Scientist: The binder covers a target surface where exposed aromatic loops lie alongside short stretches of strand and a hydrophobic helical patch. The target is an ASCH domain-containing protein from Halobacteriales archaeon QS_4_69_34, and the binder is a 72-residue, three-helix minibinder.

Target sequence: MSLLFQPEHVESIRAGTKTATRRDWAEAYGRPAVGSVRMAVTEPFTSDDECDCYIAIEDVYRQPLGAMDEADARAEGGYTLTEFRDAWREINGDGAWNGGTVVDVIEFRYVGRRRPTER

Starting binder: QLPTLKEVIEYYLEKAKGNPKALKRAEEAAKKVLAAAKKFGVKPESFTREDEDAELFDEMMYMMAHLANPLN

Computed backbone of the complex, before any changes:
Amino acid sequence: MSLLFQPEHVESIRAGTKTATRRDWAEAYGRPAVGSVRMAVTEPFTSDDECDCYIAIEDVYRQPLGAMDEADARAEGGYTLTEFRDAWREINGDGAWNGGTVVDVIEFRYVGRRRPTER
Amino acid sequence: QLPTLKEVIEYYLEKAKGNPKALKRAEEAAKKVLAAAKKFGVKPESFTREDEDAELFDEMMYMMAHLANPLN
């Protein structure tokens, strides 16, 4: 199973500068299991043969956007809070950013260019 | 009660209303998710997160969410 990212974010994942992603998922979504390994991909339905970025899921929780600090924005890929808010509003609309907006937060670490051995 | 794939697509289209750029992305995302549903032989109006298909459902939902909001 995979999570989609923009190409620059996959580069940030490999560099260790992106360790979190915020997702506005529908309530019915299955969340990634903590401890699972996921492909971090730029195209849907990428196979293991094609993928060169693997992440281990470390935590999954919900957080109001207003609870973010500068460290949270850096974890998203080297953003300041201002930069992240501006990007979020550009994508989702000006009204999409308010302190009460609750999103899913997935925290992870980069684990290599190949799927780790499971033995 | 579990929502269908169609209902989840509609959720993201509704969230994008009021922002023409976001709506265009959500519409393109919906087209890609519907094309994947056809490829895998699932009907969006009745496909839900059940045990055997839960991973496929989740992958389609992750795809819809990301293509509608690519920052994440």
């Amino acid at each position: 199973m995979s999570l989609l990212f923009q190409p620059e974010h996959v580069e940030s994942i490999r560099a260790g500068t992106k360790t979190a992603t915020r997702r506005d998922w529908a309530e019915a979504y299955g969340r990634p299991a903590v401890g699972s390994v996921r492909m971090a991909v730029t195209e849907p339905f990428t196979s293991d043969d094609e993928c060169d970025c693997y992440i281990a899921i470390e935590d999954v929780y919900r957080q109001p956007l207003g609870a973010m600090d500068e460290a949270d924005a850096r974890a998203e890929g080297g953003y300041t809070l201002t930069e992240f808010r501006d990007a979020w509003r550009e994508i989702n609309g000006d009204g999409a950013w308010n302190g009460g907006t609750v999103v899913d937060v997935i925290e992870f670490r980069y684990v290599g260019r190949r799927r780790p051995t499971e033995r | 009660q579990l929502p269908t794939l169609k209902e989840v697509i509609e959720y993201y289209l509704e969230k994008a209303k009021g922002n023409p750029k976001a709506l265009k992305r959500a519409e393109e995302a919906a087209k890609k998710v519907l094309a994947a549903a056809k490829k895998f032989g699932v009907k969006p109006e009745s496909f839900t997160r059940e045990d055997e298909d839960a991973e496929l459902f989740d992958e389609m939902m992750y795809m819809m969410a990301h293509l509608a909001n690519p920052l994440n």

Colleague: All the structures and binding effects here are computed rather than measured, so they may be mistaken. The binder's first helix lies along the target loop from Asp24 to Tyr29. Its third helix crosses the target's N-terminal strand and reaches target Trp25 and Phe45, while its C-terminal tail meets the patch around target Ile91.

Scientist: Each swap is made in the running best, initially the starting binder. What happens with Glu55Leu? The glutamate, in the third helix, rests against target Met1.

Colleague: Predicted affinity is lower, so the swap is dropped. Leucine finds no lasting contact with the target. This position may be too exposed to water to reward a hydrophobic side chain.

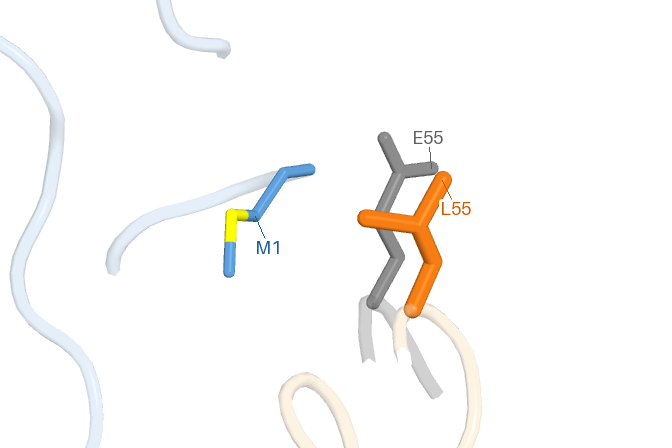
Glu55Leu beside target Met1, with the old side chain in gray, the new one in orange and the target in blue. The close-ups each come from a single predicted structure, whose polar contacts are dashed; the text counts only contacts that most of the models share.

Scientist: In the tail, Leu71 nestles against target Phe84, Ala87, Trp88 and Ile91, and its backbone hydrogen-bonds to target His9. How does Leu71Val fare?

Colleague: Predicted binding is about the same, and leucine stays. Valine loses Ala87 and the His9 bond but still reaches Phe84, Trp88 and Ile91, while binder Met61 picks up target Trp25. A smaller hydrophobic residue apparently covers enough of the patch.

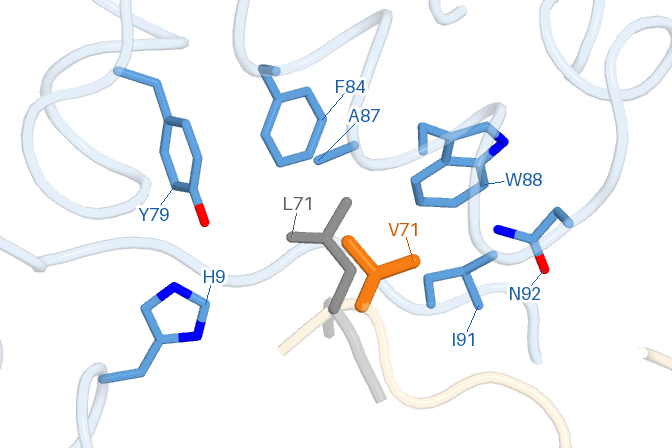
Leu71Val among target His9, Phe84, Ala87, Trp88 and Ile91.

Scientist: The binder's terminal Asn72 hydrogen-bonds to the backbone of target Arg22 and lies against target Arg23. What about Asn72Lys?

Colleague: That swap is predicted to impair binding. Lysine only grazes target Gln6, His9, Lys18, Thr21 and Arg22. It probably cannot reproduce the short amide's hydrogen bond, and it brings positive charge to an already basic area.

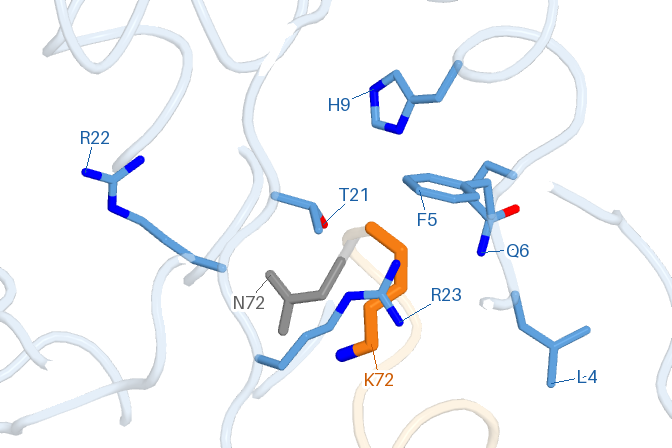
Asn72Lys with target Gln6, His9, Thr21, Arg22 and Arg23.

Scientist: Asn69Tyr changes a tail residue that touches target Ile91 and hydrogen-bonds to target Asn92. What is the result?

Colleague: The design is expected to be a weaker binder. Tyrosine leans on Asn92, without the hydrogen bond or the Ile91 contact, and a few contacts shift elsewhere. The ring seems a poor substitute for a compact polar group here.

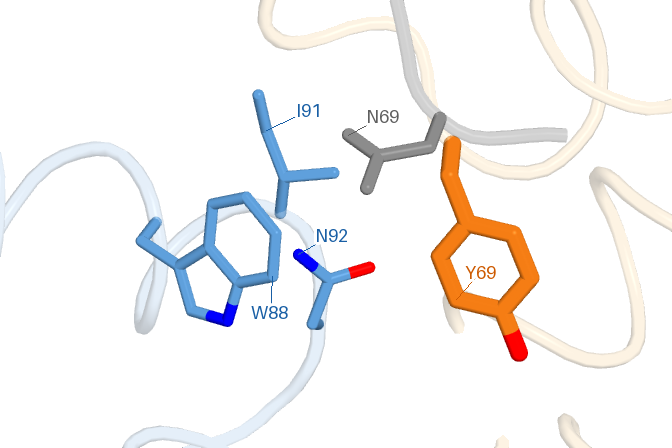
Asn69Tyr near target Trp88, Ile91 and Asn92.

Scientist: In the binder's first helix, Val8 sits against target Tyr29. What does Val8Thr do?

Colleague: It is computed to be roughly neutral and is not carried forward. Threonine keeps the contact and adds a hydrogen bond to Tyr29, while binder Phe57 and Met61 gain contacts with target Tyr29 and Trp25, respectively. The new bond may only repay the cost of taking a hydroxyl out of water.

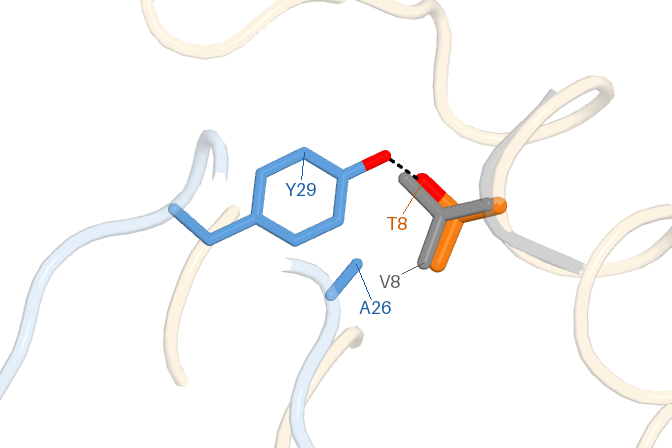
Val8Thr beside target Ala26 and Tyr29.

Scientist: Ala65, in the third helix, just brushes target Trp25. How does Ala65Ile turn out?

Colleague: It is disfavored by the calculation. Isoleucine contacts target Trp25 and Tyr29, and binder Leu56 reaches target Phe45, but binder Pro3 leaves target Ala28. The added bulk may shift how the binder sits on the loop, so more contact need not mean a better fit.

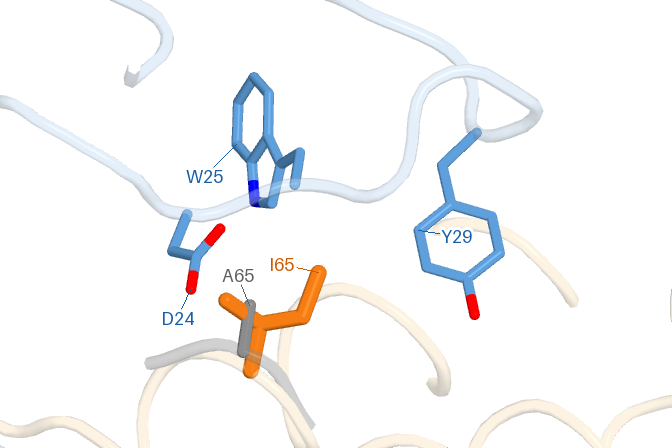
Ala65Ile with target Asp24, Trp25 and Tyr29.

Scientist: And Pro70Ala? That tail proline rests on target Ile91.

Colleague: The swap is computed to be unfavorable. The binder cannot be placed reliably, so there are no new contacts to interpret. Proline restricts the backbone, and it may help hold the tail in shape.

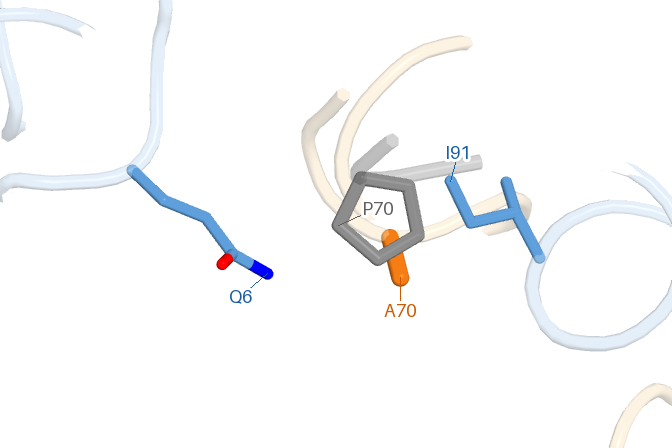
Pro70Ala near target Gln6 and Ile91.

Scientist: At the end of the third helix, Ala68 makes only glancing contact with target Ile91. What comes of Ala68Phe?

Colleague: Predicted affinity is lower. Phenylalanine merely skims target Asn92, while binder Val8 loses target Tyr29 and binder Tyr62 loses its hydrogen bond to the backbone of target Gly30. The ring appears to find no pocket and to unsettle other contacts.

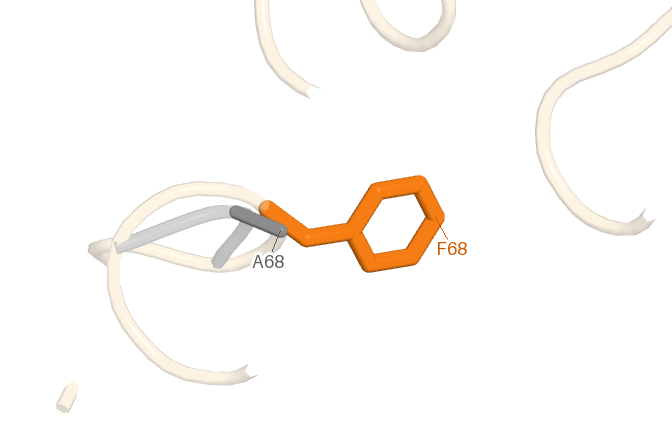
Ala68Phe, with no target residue close enough to be drawn.

Scientist: Met61, also in the third helix, lies against target Tyr29. How does Met61Val compare with the starting binder?

Colleague: It is predicted to improve binding, and this design becomes the running best. Valine touches the same tyrosine, so the contacts alone do not explain the gain. Perhaps a compact side chain fits the ring while giving up less flexibility than methionine does.

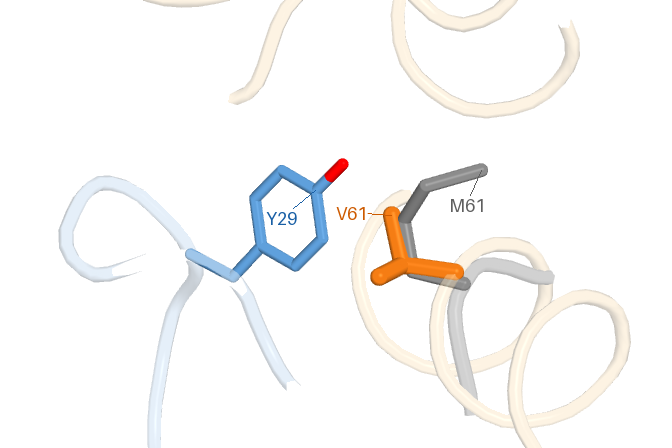
Met61Val beside target Tyr29.

Scientist: With Val61 in place, binder Glu59 touches target Met1 and Phe45 and hydrogen-bonds to both the side chain and backbone of target Ser2. What about Glu59Gln, in that same helix?

Colleague: This design is expected to be a much weaker binder. Glutamine retains only a faint contact with Phe45, and binder Asn72 loses a hydrogen bond to target Thr21. A carboxylate accepts hydrogen bonds through both oxygens, which probably suits Ser2 in a way the amide cannot match.

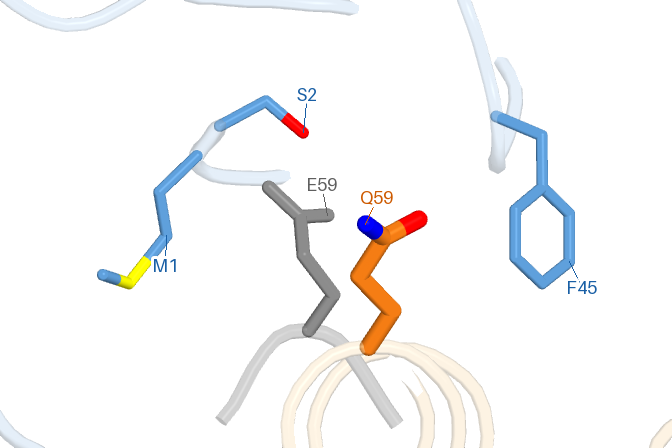
Glu59Gln with target Met1, Ser2 and Phe45.

Scientist: Binder Ala65 now lightly touches target Asp24 and Trp25. What does Ala65Ser do?

Colleague: The calculation favors it, so Ser65 joins Val61 in the running best. Serine hydrogen-bonds to Trp25. Binder Tyr11 gains contact with target Tyr29, and binder Tyr12 and Lys15 with Asp24, although binder Asn72 loses hydrogen bonds. Taken with the isoleucine result, this suggests a site with room for a small polar group but little bulk.

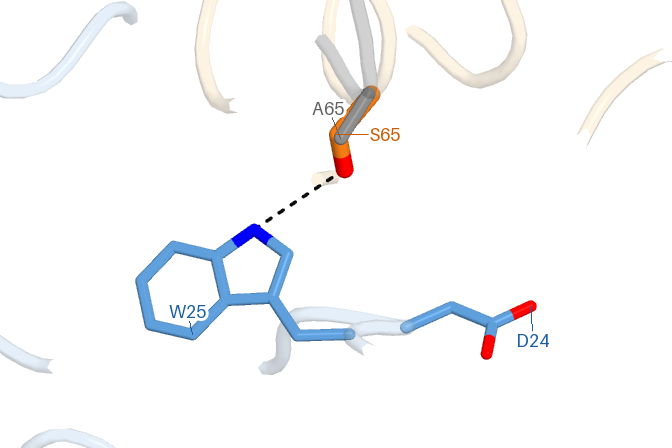
Ala65Ser beside target Asp24 and Trp25.

Scientist: Val61Ala shortens the binder valine that contacts target Tyr29. What is the effect?

Colleague: Predicted affinity is far lower, and valine stays. Alanine still touches Tyr29, but binder Pro3 and Tyr11 lose that ring, and binder Tyr12 no longer rests on target Asp24, even as Asn72 in the tail gains hydrogen bonds. Valine may be the size that best supports this cluster, with alanine too small and methionine too flexible.

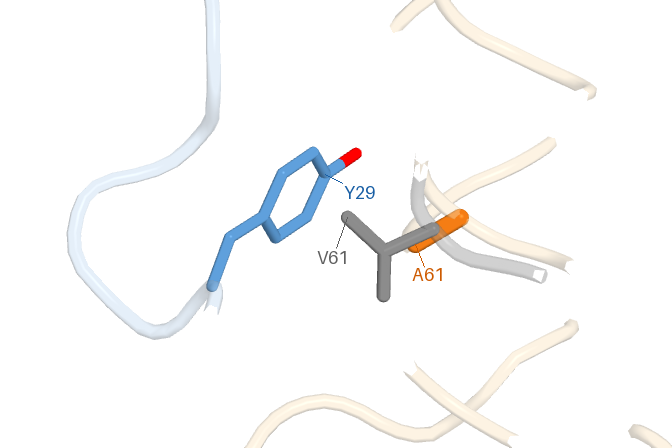
Val61Ala beside target Tyr29.

Scientist: From the binder's second helix, Arg25 lies against target Ile91 and hydrogen-bonds to its backbone and to target Asn92. How does Arg25Met fare?

Colleague: It is computed to be strongly unfavorable. Methionine keeps the Ile91 contact but makes neither bond, and binder Glu59 trades a hydrogen bond to the target backbone at Ser2 for one at Phe45. Arginine's polar tip likely matters because it can donate hydrogen bonds at the end of the target helix.

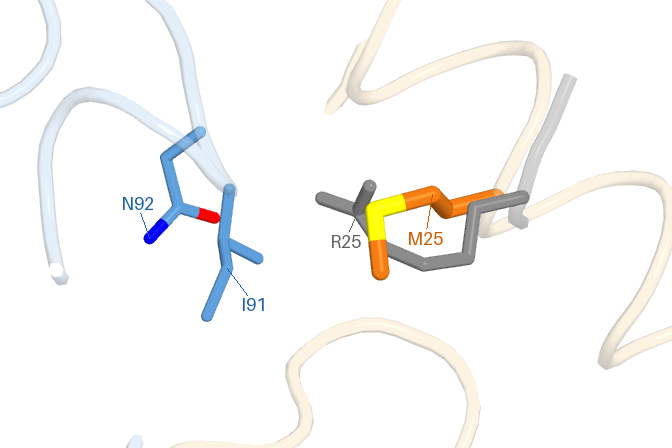
Arg25Met near target Ile91 and Asn92.

Scientist: In the running best, Asn69 only skims target Trp88, Ile91 and Asn92. What happens with Asn69Ser?

Colleague: It is predicted to impair binding severely. Serine just grazes Asn92, binder Tyr11 and Tyr12 lose target Tyr29, and Tyr12 also stops resting on target Asp24. The faint local contacts do not explain so large an effect. Since tyrosine is also disfavored, asparagine's particular length and amide may help position the tail.

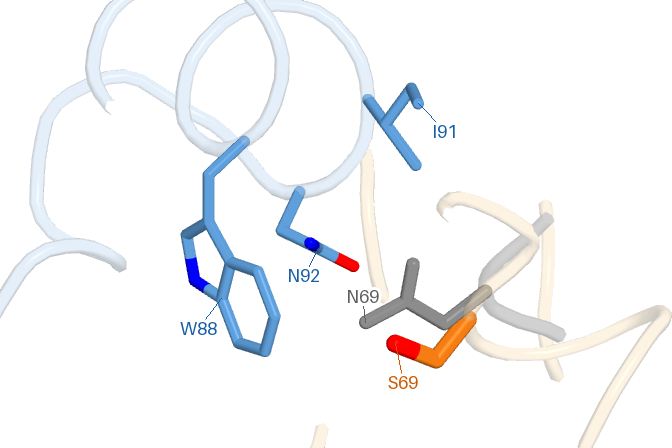
Asn69Ser near target Trp88, Ile91 and Asn92.

Scientist: Binder Leu71 currently contacts target Ala87, Trp88 and Ile91. What about Leu71Ile?

Colleague: That design is expected to be a stronger binder and becomes the running best. Isoleucine keeps those contacts and adds target Phe84. Next door, binder Asn72 regains hydrogen bonds to target Gln6, His9 and Thr21 while losing one to target Arg23. Isoleucine combines valine's branching with leucine's size, which may seat the tail better, though the valine swap was made in an earlier design.

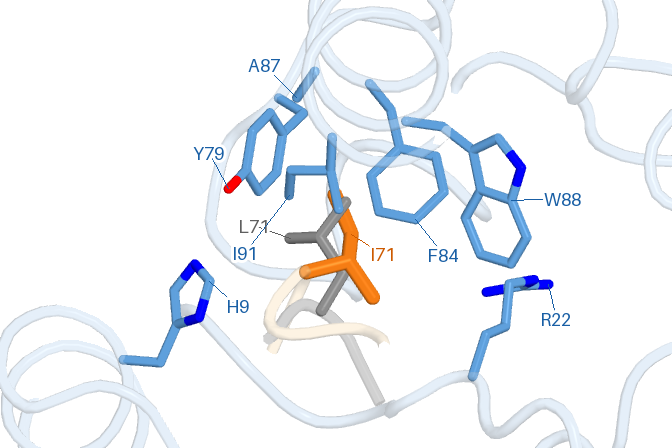
Leu71Ile among target His9, Phe84, Ala87, Trp88 and Ile91.

Scientist: Tyr12, in the first helix, hydrogen-bonds to the backbone of target Asp24 and leans on target Tyr29. How does Tyr12Ile come out?

Colleague: It is heavily disfavored by the calculation. No dependable binding arrangement emerges, so the new contacts are unknown. Isoleucine lacks both the aromatic ring and the hydroxyl, and presumably cannot bridge those two parts of the loop.

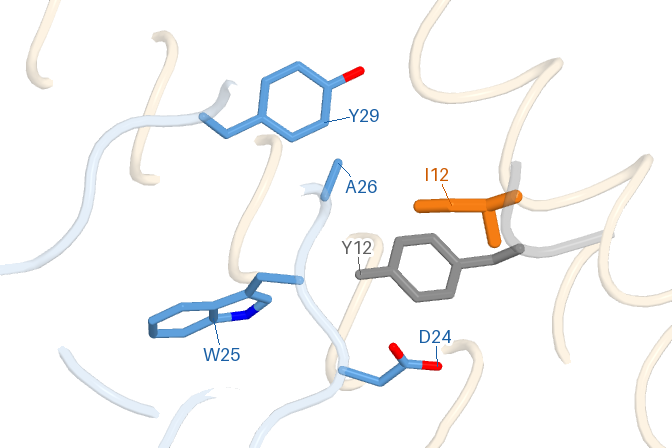
Tyr12Ile with target Asp24, Trp25, Ala26 and Tyr29.

Scientist: In the third helix, Met63 lies across target Pro44 and Phe45. What does Met63Phe do?

Colleague: Predicted affinity is much lower. Phenylalanine touches Pro44 but loses Phe45, which binder Leu56 now contacts. Binder Tyr11 and Tyr12 also lose target Tyr29, and binder Tyr62 loses target Leu3. Flexible methionine probably molds to this loop, whereas a rigid ring shifts the binder.

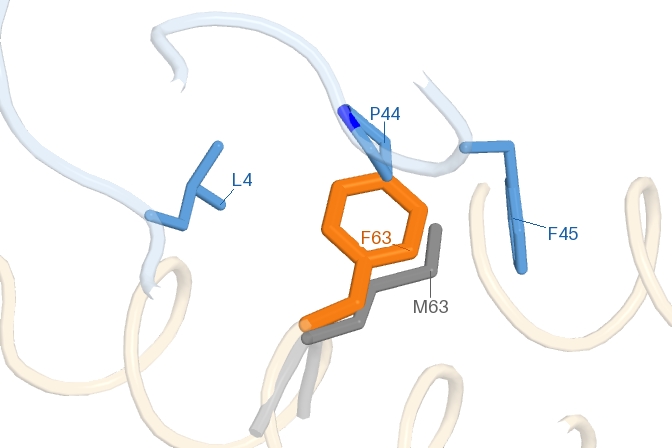
Met63Phe near target Leu4, Pro44 and Phe45.

Scientist: Which design is best overall?

Colleague: The one carrying Met61Val/Ala65Ser/Leu71Ile. Its predicted affinity is far higher than the starting binder's, and its interface is modelled with confidence. In it, Ser65 hydrogen-bonds to both target Asp24 and Trp25.

Final binder: QLPTLKEVIEYYLEKAKGNPKALKRAEEAAKKVLAAAKKFGVKPESFTREDEDAELFDEMVYMMSHLANPIN

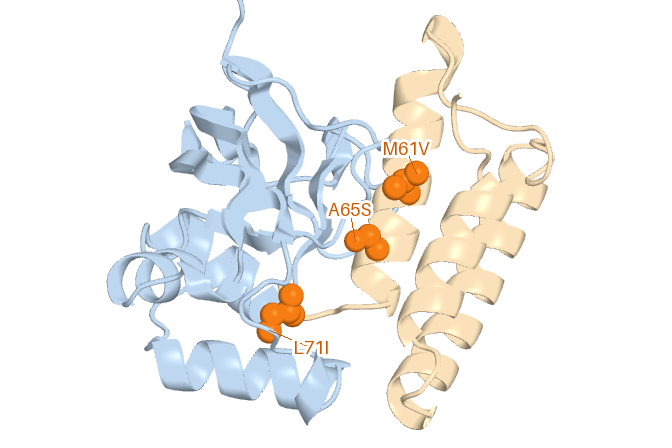
The final complex, with the target in pale blue, the binder in pale orange and the Met61Val/Ala65Ser/Leu71Ile side chains as orange spheres.

Scientist: So what does this target want from a binder?

Colleague: Along the target loop from Asp24 to Tyr29, the predictions favor a close fit: tyrosine at binder position 12, a compact valine at 61 and a small, hydrogen-bonding serine at 65. Position 8 accepts valine or threonine. For target Ser2 and Phe45, they favor a carboxylate at binder position 59 and a pliable methionine at 63.

At the helical patch, they favor a branched hydrophobic residue at binder position 71, preferably isoleucine, framed by the tail's Asn69, Pro70 and Asn72, with binder Arg25 hydrogen-bonding to the target backbone. They disfavor bulky replacements at 63, 65, 68 and 69, leucine at 55, lysine at 72, alanine at 61 or 70, and removing or altering the hydrogen-bonding groups at 12, 25, 59 and 69.